# A nanobody against a nuclear transport factor 2 family protein

How does a binder hold on to a surface that offers mostly hydrocarbon and sulfur? Nonpolar side chains give few opportunities for directional hydrogen bonds, so recognition has to rely heavily on shape. That is the problem at this site on a nuclear transport factor 2 family protein from a Chloroflexota bacterium.

Target sequence: MTATTALLEAADQFAQDLISNNIAGLMPVFTPVGIGQAMALQAQPDSAEGSESFEIEDQGDNLLHITFRGPESAGGDGTIFTQWVEVEGLWKVDAIGRVE

Starting nanobody: QVQLQESGGGLVQAGGSLRLSCAASGSTSNIYLTGWYRQAPGKQRELVAAITSGGITLYANSVKGRFTISRDNAANTVYLQMNSLKPEDTAVYYCNVQVAVSDIPSPEYWGQGTQVTVSS

In silico complex, binder last:
Amino acid sequence: MTATTALLEAADQFAQDLISNNIAGLMPVFTPVGIGQAMALQAQPDSAEGSESFEIEDQGDNLLHITFRGPESAGGDGTIFTQWVEVEGLWKVDAIGRVE
Amino acid sequence: QVQLQESGGGLVQAGGSLRLSCAASGSTSNIYLTGWYRQAPGKQRELVAAITSGGITLYANSVKGRFTISRDNAANTVYLQMNSLKPEDTAVYYCNVQVAVSDIPSPEYWGQGTQVTVSS
């Protein structure tokens, strides 16, 4: 299944919020399962903060990889996976983690 | 529908302590995430601490070791214990809850805020 335009727009905003460290905007985007994973790992905002750009790669079935590009001083490049679900017309992150 | 009642704010000297309370009422059984946020004049609202229904916590780096979030499920209340307060902690503190609601497109609720002022 190819990601819809709406999903890609939600993921774009999510990545921008990660880069800008907008935690208040990020918290409502997660499902109960997704927020637990994000909080338990405590990694994603710090790994993307200070990045210069990002690329979103559609892995099918609403699984998106987001690769952040940045200077070595901000930790360099890194890739996360995000599994998305649509809840009542809103796209939510149901799983998140690092791609190693 | 969820209503939030915040309390515990006030004026305190640097180094002092305050405990904020966020009491939830209404349809509270579906709350899965409660957070404390703060906003100082001229700054963006920022997350201070959050706790899941499963007990997982998250803290902003600026408050780690000084603030503790906790939950009393019997009272439907979440607390923020704020110790070793600094002038830079001065802000309006807001409680926020998120609910697991499949029928309603509005998954979060905010309190009206409580002022915390830390004098030097």

Numbering is sequential along each chain and follows no antibody scheme. Every structure and every verdict on binding here comes from computation, not from experiment.

In the starting model, binder Tyr32 in CDR1 rests on target Pro32 and Ile35 and hydrogen-bonds to the backbone of target Phe30. Binder Leu33 touches the helical target residues Met27, Ile35 and Met39. From CDR2, Thr52, Ile56 and Leu58 surround that same Met39. Framework Tyr37 and Leu47 meet target Ala24 and Ile23, respectively, while Gln98 in CDR3 hydrogen-bonds to the backbone of target Met27.

Each step alters the binder and is compared with the reference, the best design up to that point.

## The CDR3 loop

Q: Does p.Ile104Ser make this a better or a worse binder, as modelled?

A: A better one, and it becomes the reference. Ile104 has no stable contact with the target, whereas serine brushes target Val87 and Glu88, and neighbouring binder Pro105 now settles on Val87. Replacing an unused hydrophobic group with a small polar one may let the loop lie closer.

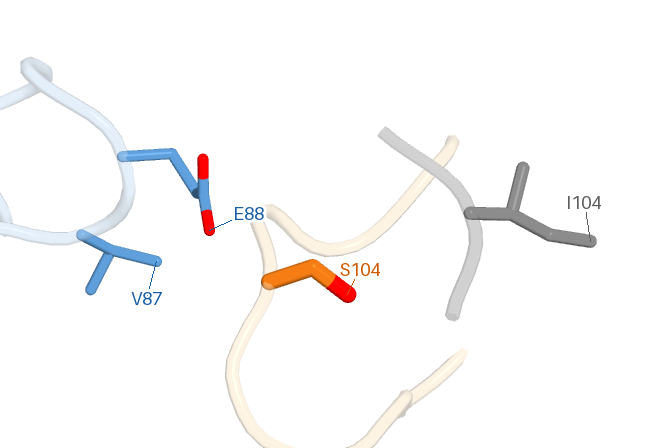
The p.Ile104Ser substitution near target Val87 and Glu88, with the old binder laid onto the new pose, the old side chain gray, the new one orange and target residues blue. Each close-up shows one of several predicted models, with close polar atoms joined by dashes; some don't hold up in repeat predictions, and the text doesn't count them.

## CDR1 and CDR2 on the helical face

Q: Would you keep p.Tyr32Arg or drop it?

A: Drop it; predicted binding suffers badly. The tyrosine ring in CDR1 covers target Pro32 and Ile35, but the arginine variant cannot be placed reliably. A flexible, charged chain is probably a poor cover for that nonpolar patch.

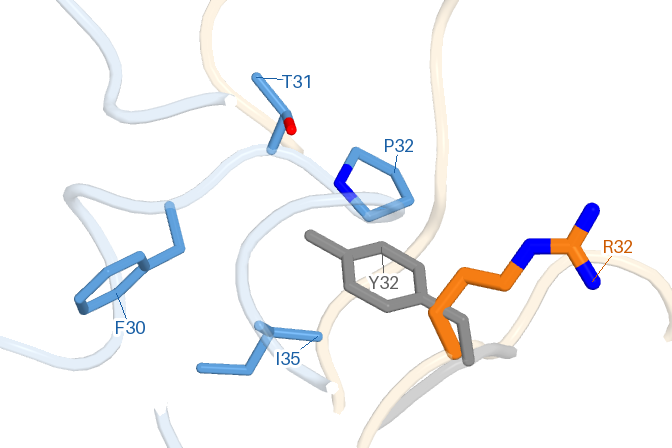
The p.Tyr32Arg variant laid onto the earlier design's pose, with target Phe30, Thr31, Pro32 and Ile35.

Q: Is p.Leu33Phe expected to enhance or reduce affinity?

A: It is expected to reduce it sharply. Leucine fits among target Met27, Ile35 and Met39, and with phenylalanine no convincing complex emerges. Both are hydrophobic, so the rigid ring's size or shape is the likelier problem.

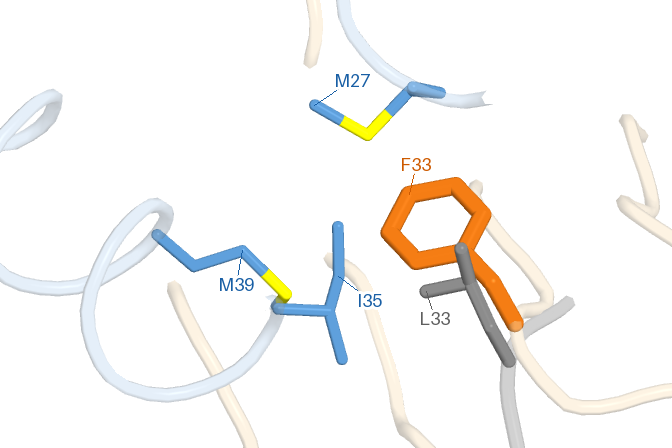
The p.Leu33Phe substitution with target Met27, Ile35 and Met39.

Q: Does p.Ile56Leu give a better or a worse predicted binder?

A: A far worse one. Ile56 in CDR2 lies against target Gly36 and Met39, and its isomer leaves the binding pose uncertain. Glycine exposes the helix backbone to close approach, so moving a branch by one carbon may spoil a snug fit.

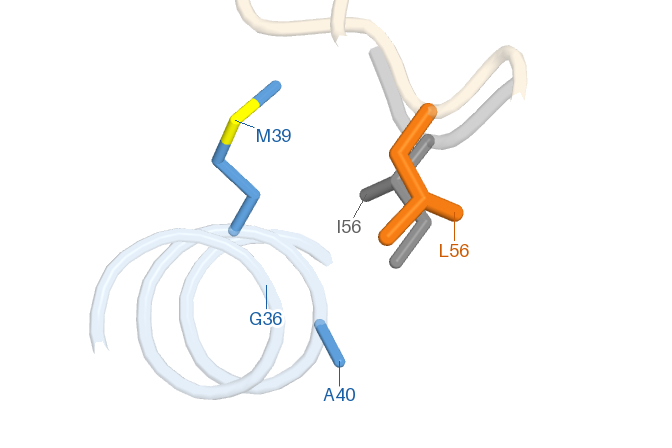
The p.Ile56Leu substitution with target Gly36, Met39 and Ala40.

Q: Should p.Thr57Pro stay or go?

A: It goes; modelled binding falls steeply. Thr57 only grazes target Met39, yet the proline variant has no dependable pose. Proline restricts the backbone and could disturb the adjacent binder Ile56 and Leu58, but the contacts do not establish a cause.

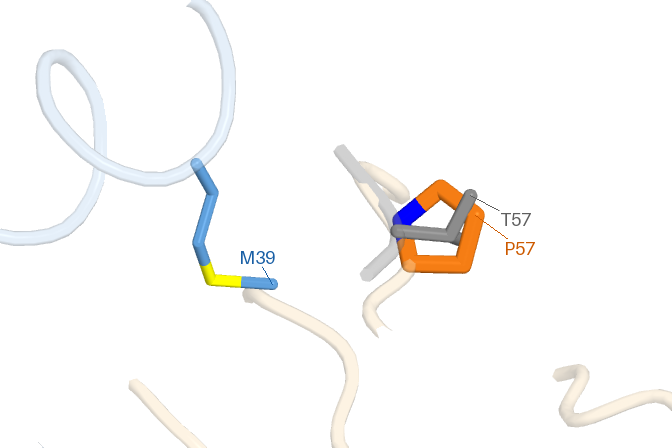
The p.Thr57Pro substitution with target Met39.

Q: Is p.Thr57Phe/p.Leu58Ile expected to raise or lower affinity?

A: It is expected to lower it greatly. In the reference, Thr57 skims target Met39 and Leu58 presses on target Met39 and Gln42. Adding a ring and shifting a branch leaves no trustworthy complex, and we cannot apportion the blame.

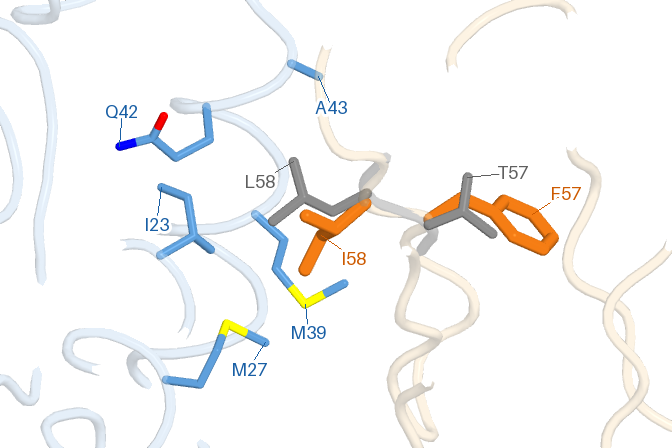
The p.Thr57Phe/p.Leu58Ile variant laid onto the earlier design's pose, with target Ile23, Met27, Met39, Gln42 and Ala43.

## The rim of the interface and the CDR2 flank

Q: Is the binder predicted to be better or worse with p.Asp103Glu?

A: Worse. Asp103 in CDR3 lightly touches target Glu88, while the longer glutamate keeps the negative charge and finds no steady partner. Binder Leu47 also loses a contact with target Met27, which suggests a shift extending beyond the loop.

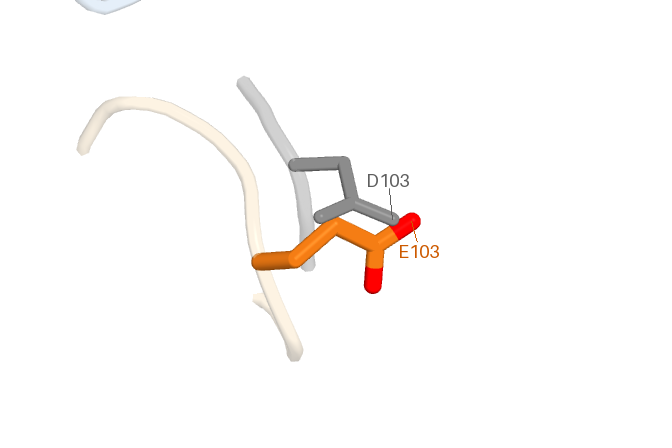
The p.Asp103Glu substitution, with no target residue close enough to be drawn.

Q: Would you retain p.Thr57Ala?

A: No; predicted binding deteriorates severely. Trimming this CDR2 side chain to a methyl group leaves the complex poorly defined. Threonine's faint contact with target Met39 does not explain so large an effect.

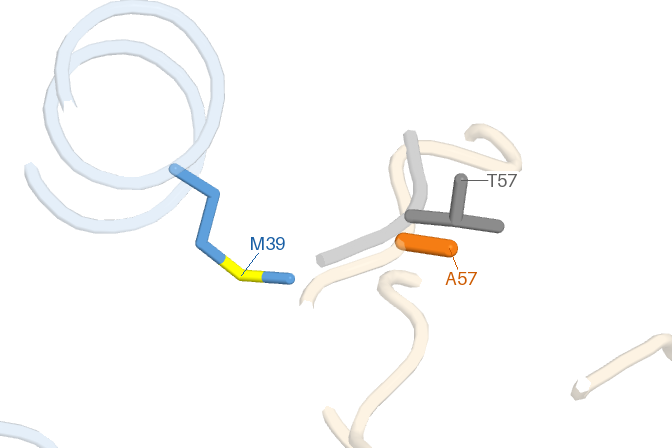
The p.Thr57Ala substitution with target Met39.

Q: Do we expect p.Leu58Val to strengthen or weaken binding?

A: We expect it to weaken binding greatly. Leucine reaches target Met39 and Gln42, whereas valine yields no reliable pose. Valine is shorter and branches next to the backbone, so it plausibly cannot reproduce leucine's fit.

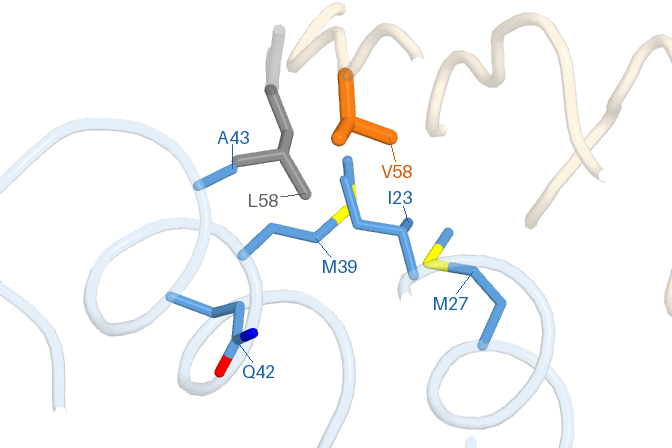
The p.Leu58Val substitution with target Ile23, Met27, Met39, Gln42 and Ala43.

## Around the target's prolines and methionines

Q: Does p.Tyr32Phe/p.Tyr59Met make a better or a worse binder in the model?

A: A better one, and both substitutions enter the reference. Phe32 covers target Pro32 and Ile35 just as tyrosine does, so the hydroxyl appears dispensable. At position 59 in CDR2, neither residue makes lasting contact with the target. The contacts do not explain the gain, and neither substitution can claim it alone.

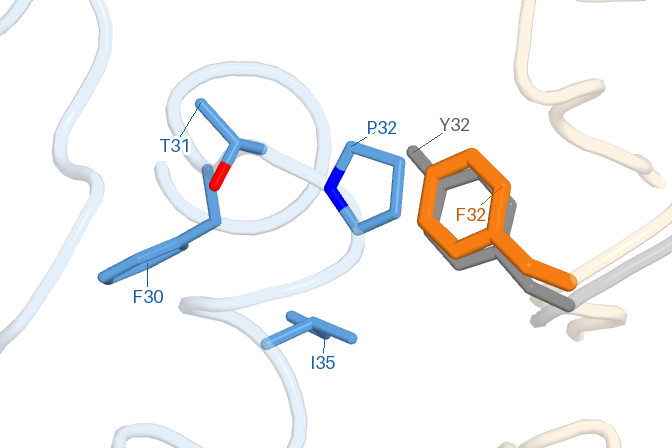
The p.Tyr32Phe substitution with target Phe30, Thr31, Pro32 and Ile35.

Q: Would you keep or drop p.Glu108Ile?

A: Keep it; predicted binding improves, and this is now the reference. Glu108 in CDR3 scarcely meets target Pro28, but isoleucine packs against it. A hydrocarbon side chain probably suits the proline ring better than a carboxylate, which is costly to remove from water.

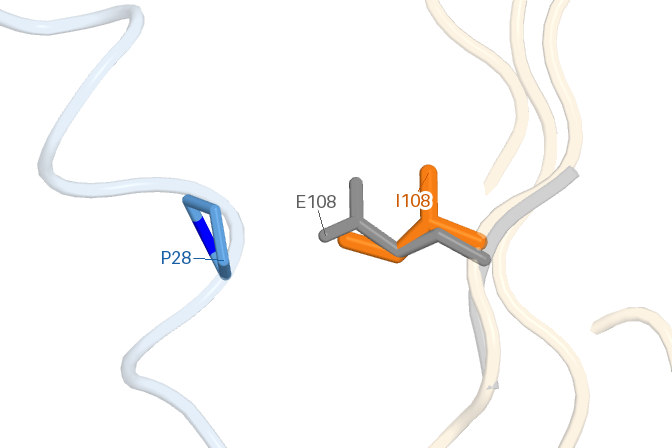
The p.Glu108Ile substitution with target Pro28.

Q: Is p.Leu33Ser/p.Ser104Asp expected to enhance or reduce affinity?

A: It is expected to reduce it. Where Leu33 packs among target Met27, Ile35 and Met39, serine just brushes the first two. Asp104, like the serine before it, lightly touches target Val87 and Glu88. Binder Ala50 gains contact with target Met39, but binder Pro105 loses target Val87. Lost nonpolar packing and a new negative charge near Glu88 could both contribute.

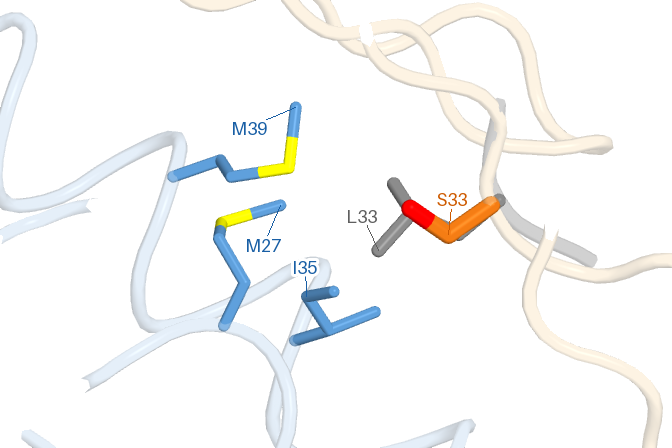
The p.Leu33Ser substitution with target Met27, Ile35 and Met39.

## CDR3 against the target's strands

Q: Is p.Pro105Leu/p.Ser106Thr predicted to give a better or a worse binder?

A: A much worse one. Pro105 nestles against target Val87, Glu88 and Leu90, while leucine holds none of them steadily. Thr106 turns serine's slight touch on target Pro32 into packing and hydrogen-bonds to target Lys92, but binder Gln98 loses its bond to the target Met27 backbone. The pair may reshape CDR3, costing more than the new contacts repay.

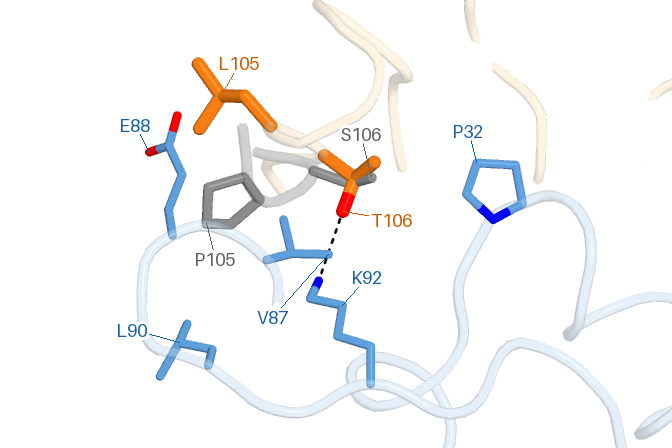
The p.Pro105Leu/p.Ser106Thr substitutions with target Pro32, Val87, Glu88, Leu90 and Lys92.

Q: Should we carry p.Pro105Tyr forward?

A: No; computed binding suffers heavily. Proline's fit against target Val87, Glu88 and Leu90 gives way to a complex that cannot be modelled with confidence. Here position 105 changes alone, supporting the inference that proline's compact ring or backbone constraint matters.

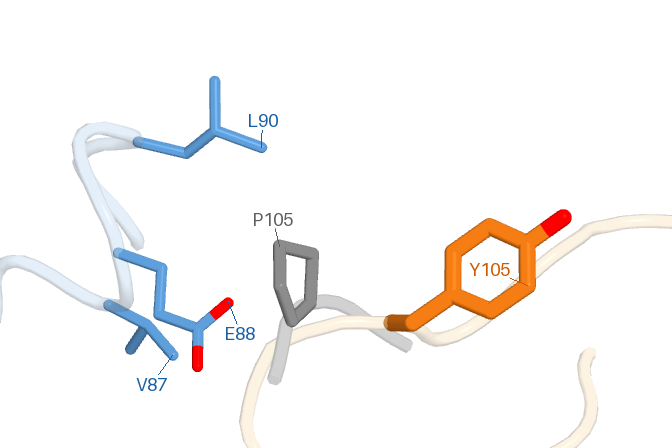
The p.Pro105Tyr substitution with target Val87, Glu88 and Leu90.

## CDR2 beside target Met39

Q: Is p.Thr57Leu expected to raise or lower affinity?

A: Neither; it is expected to stay about the same, and the reference keeps threonine. Both side chains only skim target Met39. The hydroxyl therefore seems unnecessary, at least in this reference, and the contacts leave open why leucine is tolerated when alanine and proline are not.

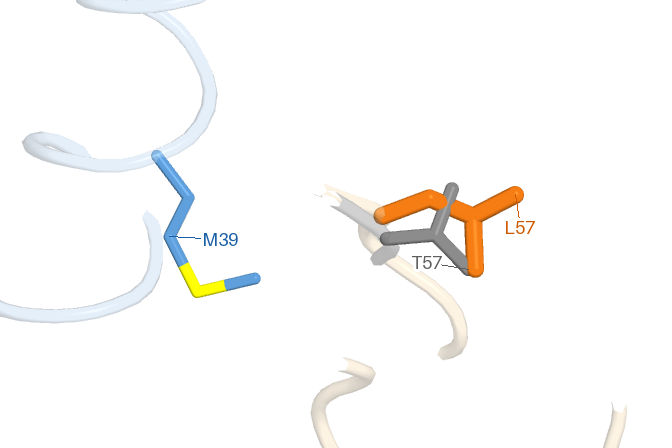
The p.Thr57Leu substitution with target Met39.

Q: Does p.Leu58Tyr make the modelled binder better or worse?

A: Worse, so leucine stays. In this reference Leu58 packs on target Met39 alone. Tyrosine also reaches target Ile23 and Gln42, and binder Leu47 picks up target Ala24. The broader contact does not account for the decline, though it shows that touching more need not mean fitting better.

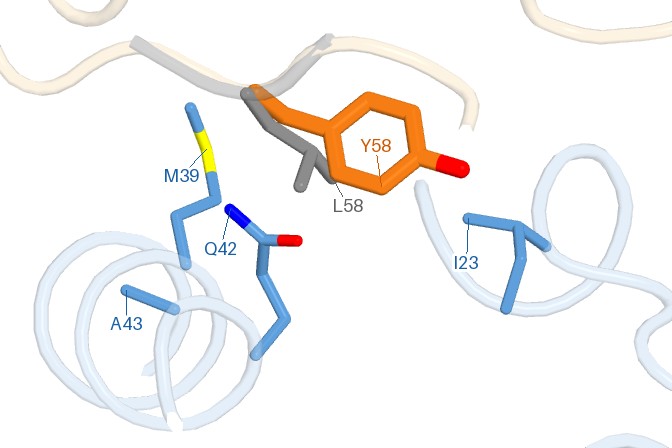
The p.Leu58Tyr substitution with target Ile23, Met39, Gln42 and Ala43.

## What this target wants

The best design overall carries p.Tyr32Phe/p.Tyr59Met/p.Ile104Ser/p.Glu108Ile. It is predicted to bind far better than the starting nanobody, with moderate confidence in the modelled interface.

Final sequence: QVQLQESGGGLVQAGGSLRLSCAASGSTSNIFLTGWYRQAPGKQRELVAAITSGGITLMANSVKGRFTISRDNAANTVYLQMNSLKPEDTAVYYCNVQVAVSDSPSPIYWGQGTQVTVSS

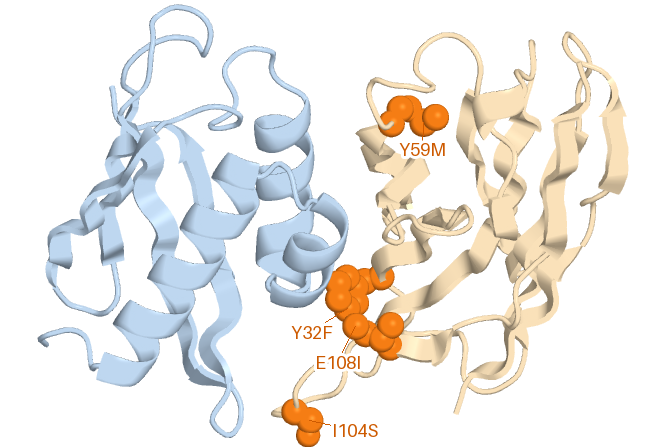
The whole final complex, with the target pale blue, the binder pale orange and side chains that differ from the start as orange spheres.

The predictions favor closely fitted nonpolar side chains on the helical face. Binder position 32 suits an aromatic ring over target Pro32 and Ile35, and position 33 suits leucine among target Met27, Ile35 and Met39. Binder Ile56 and Leu58 are the preferred shapes around Met39, with threonine or leucine between them. Binder Tyr37, Leu47, Thr52 and the backbone-binding Gln98 also support the interface, though no step varies them.

In CDR3, the predictions favor aspartate over glutamate at 103, a small serine at 104, proline at 105 against target Val87, Glu88 and Leu90, and isoleucine at 108 on target Pro28.

They argue against arginine at binder position 32, added bulk at 33, 58 or 105, shortening at 58, and alanine or proline at 57. Even a swap between isomers, as at 56, is predicted to be costly, so a binder should match this surface in shape as well as in hydrophobicity.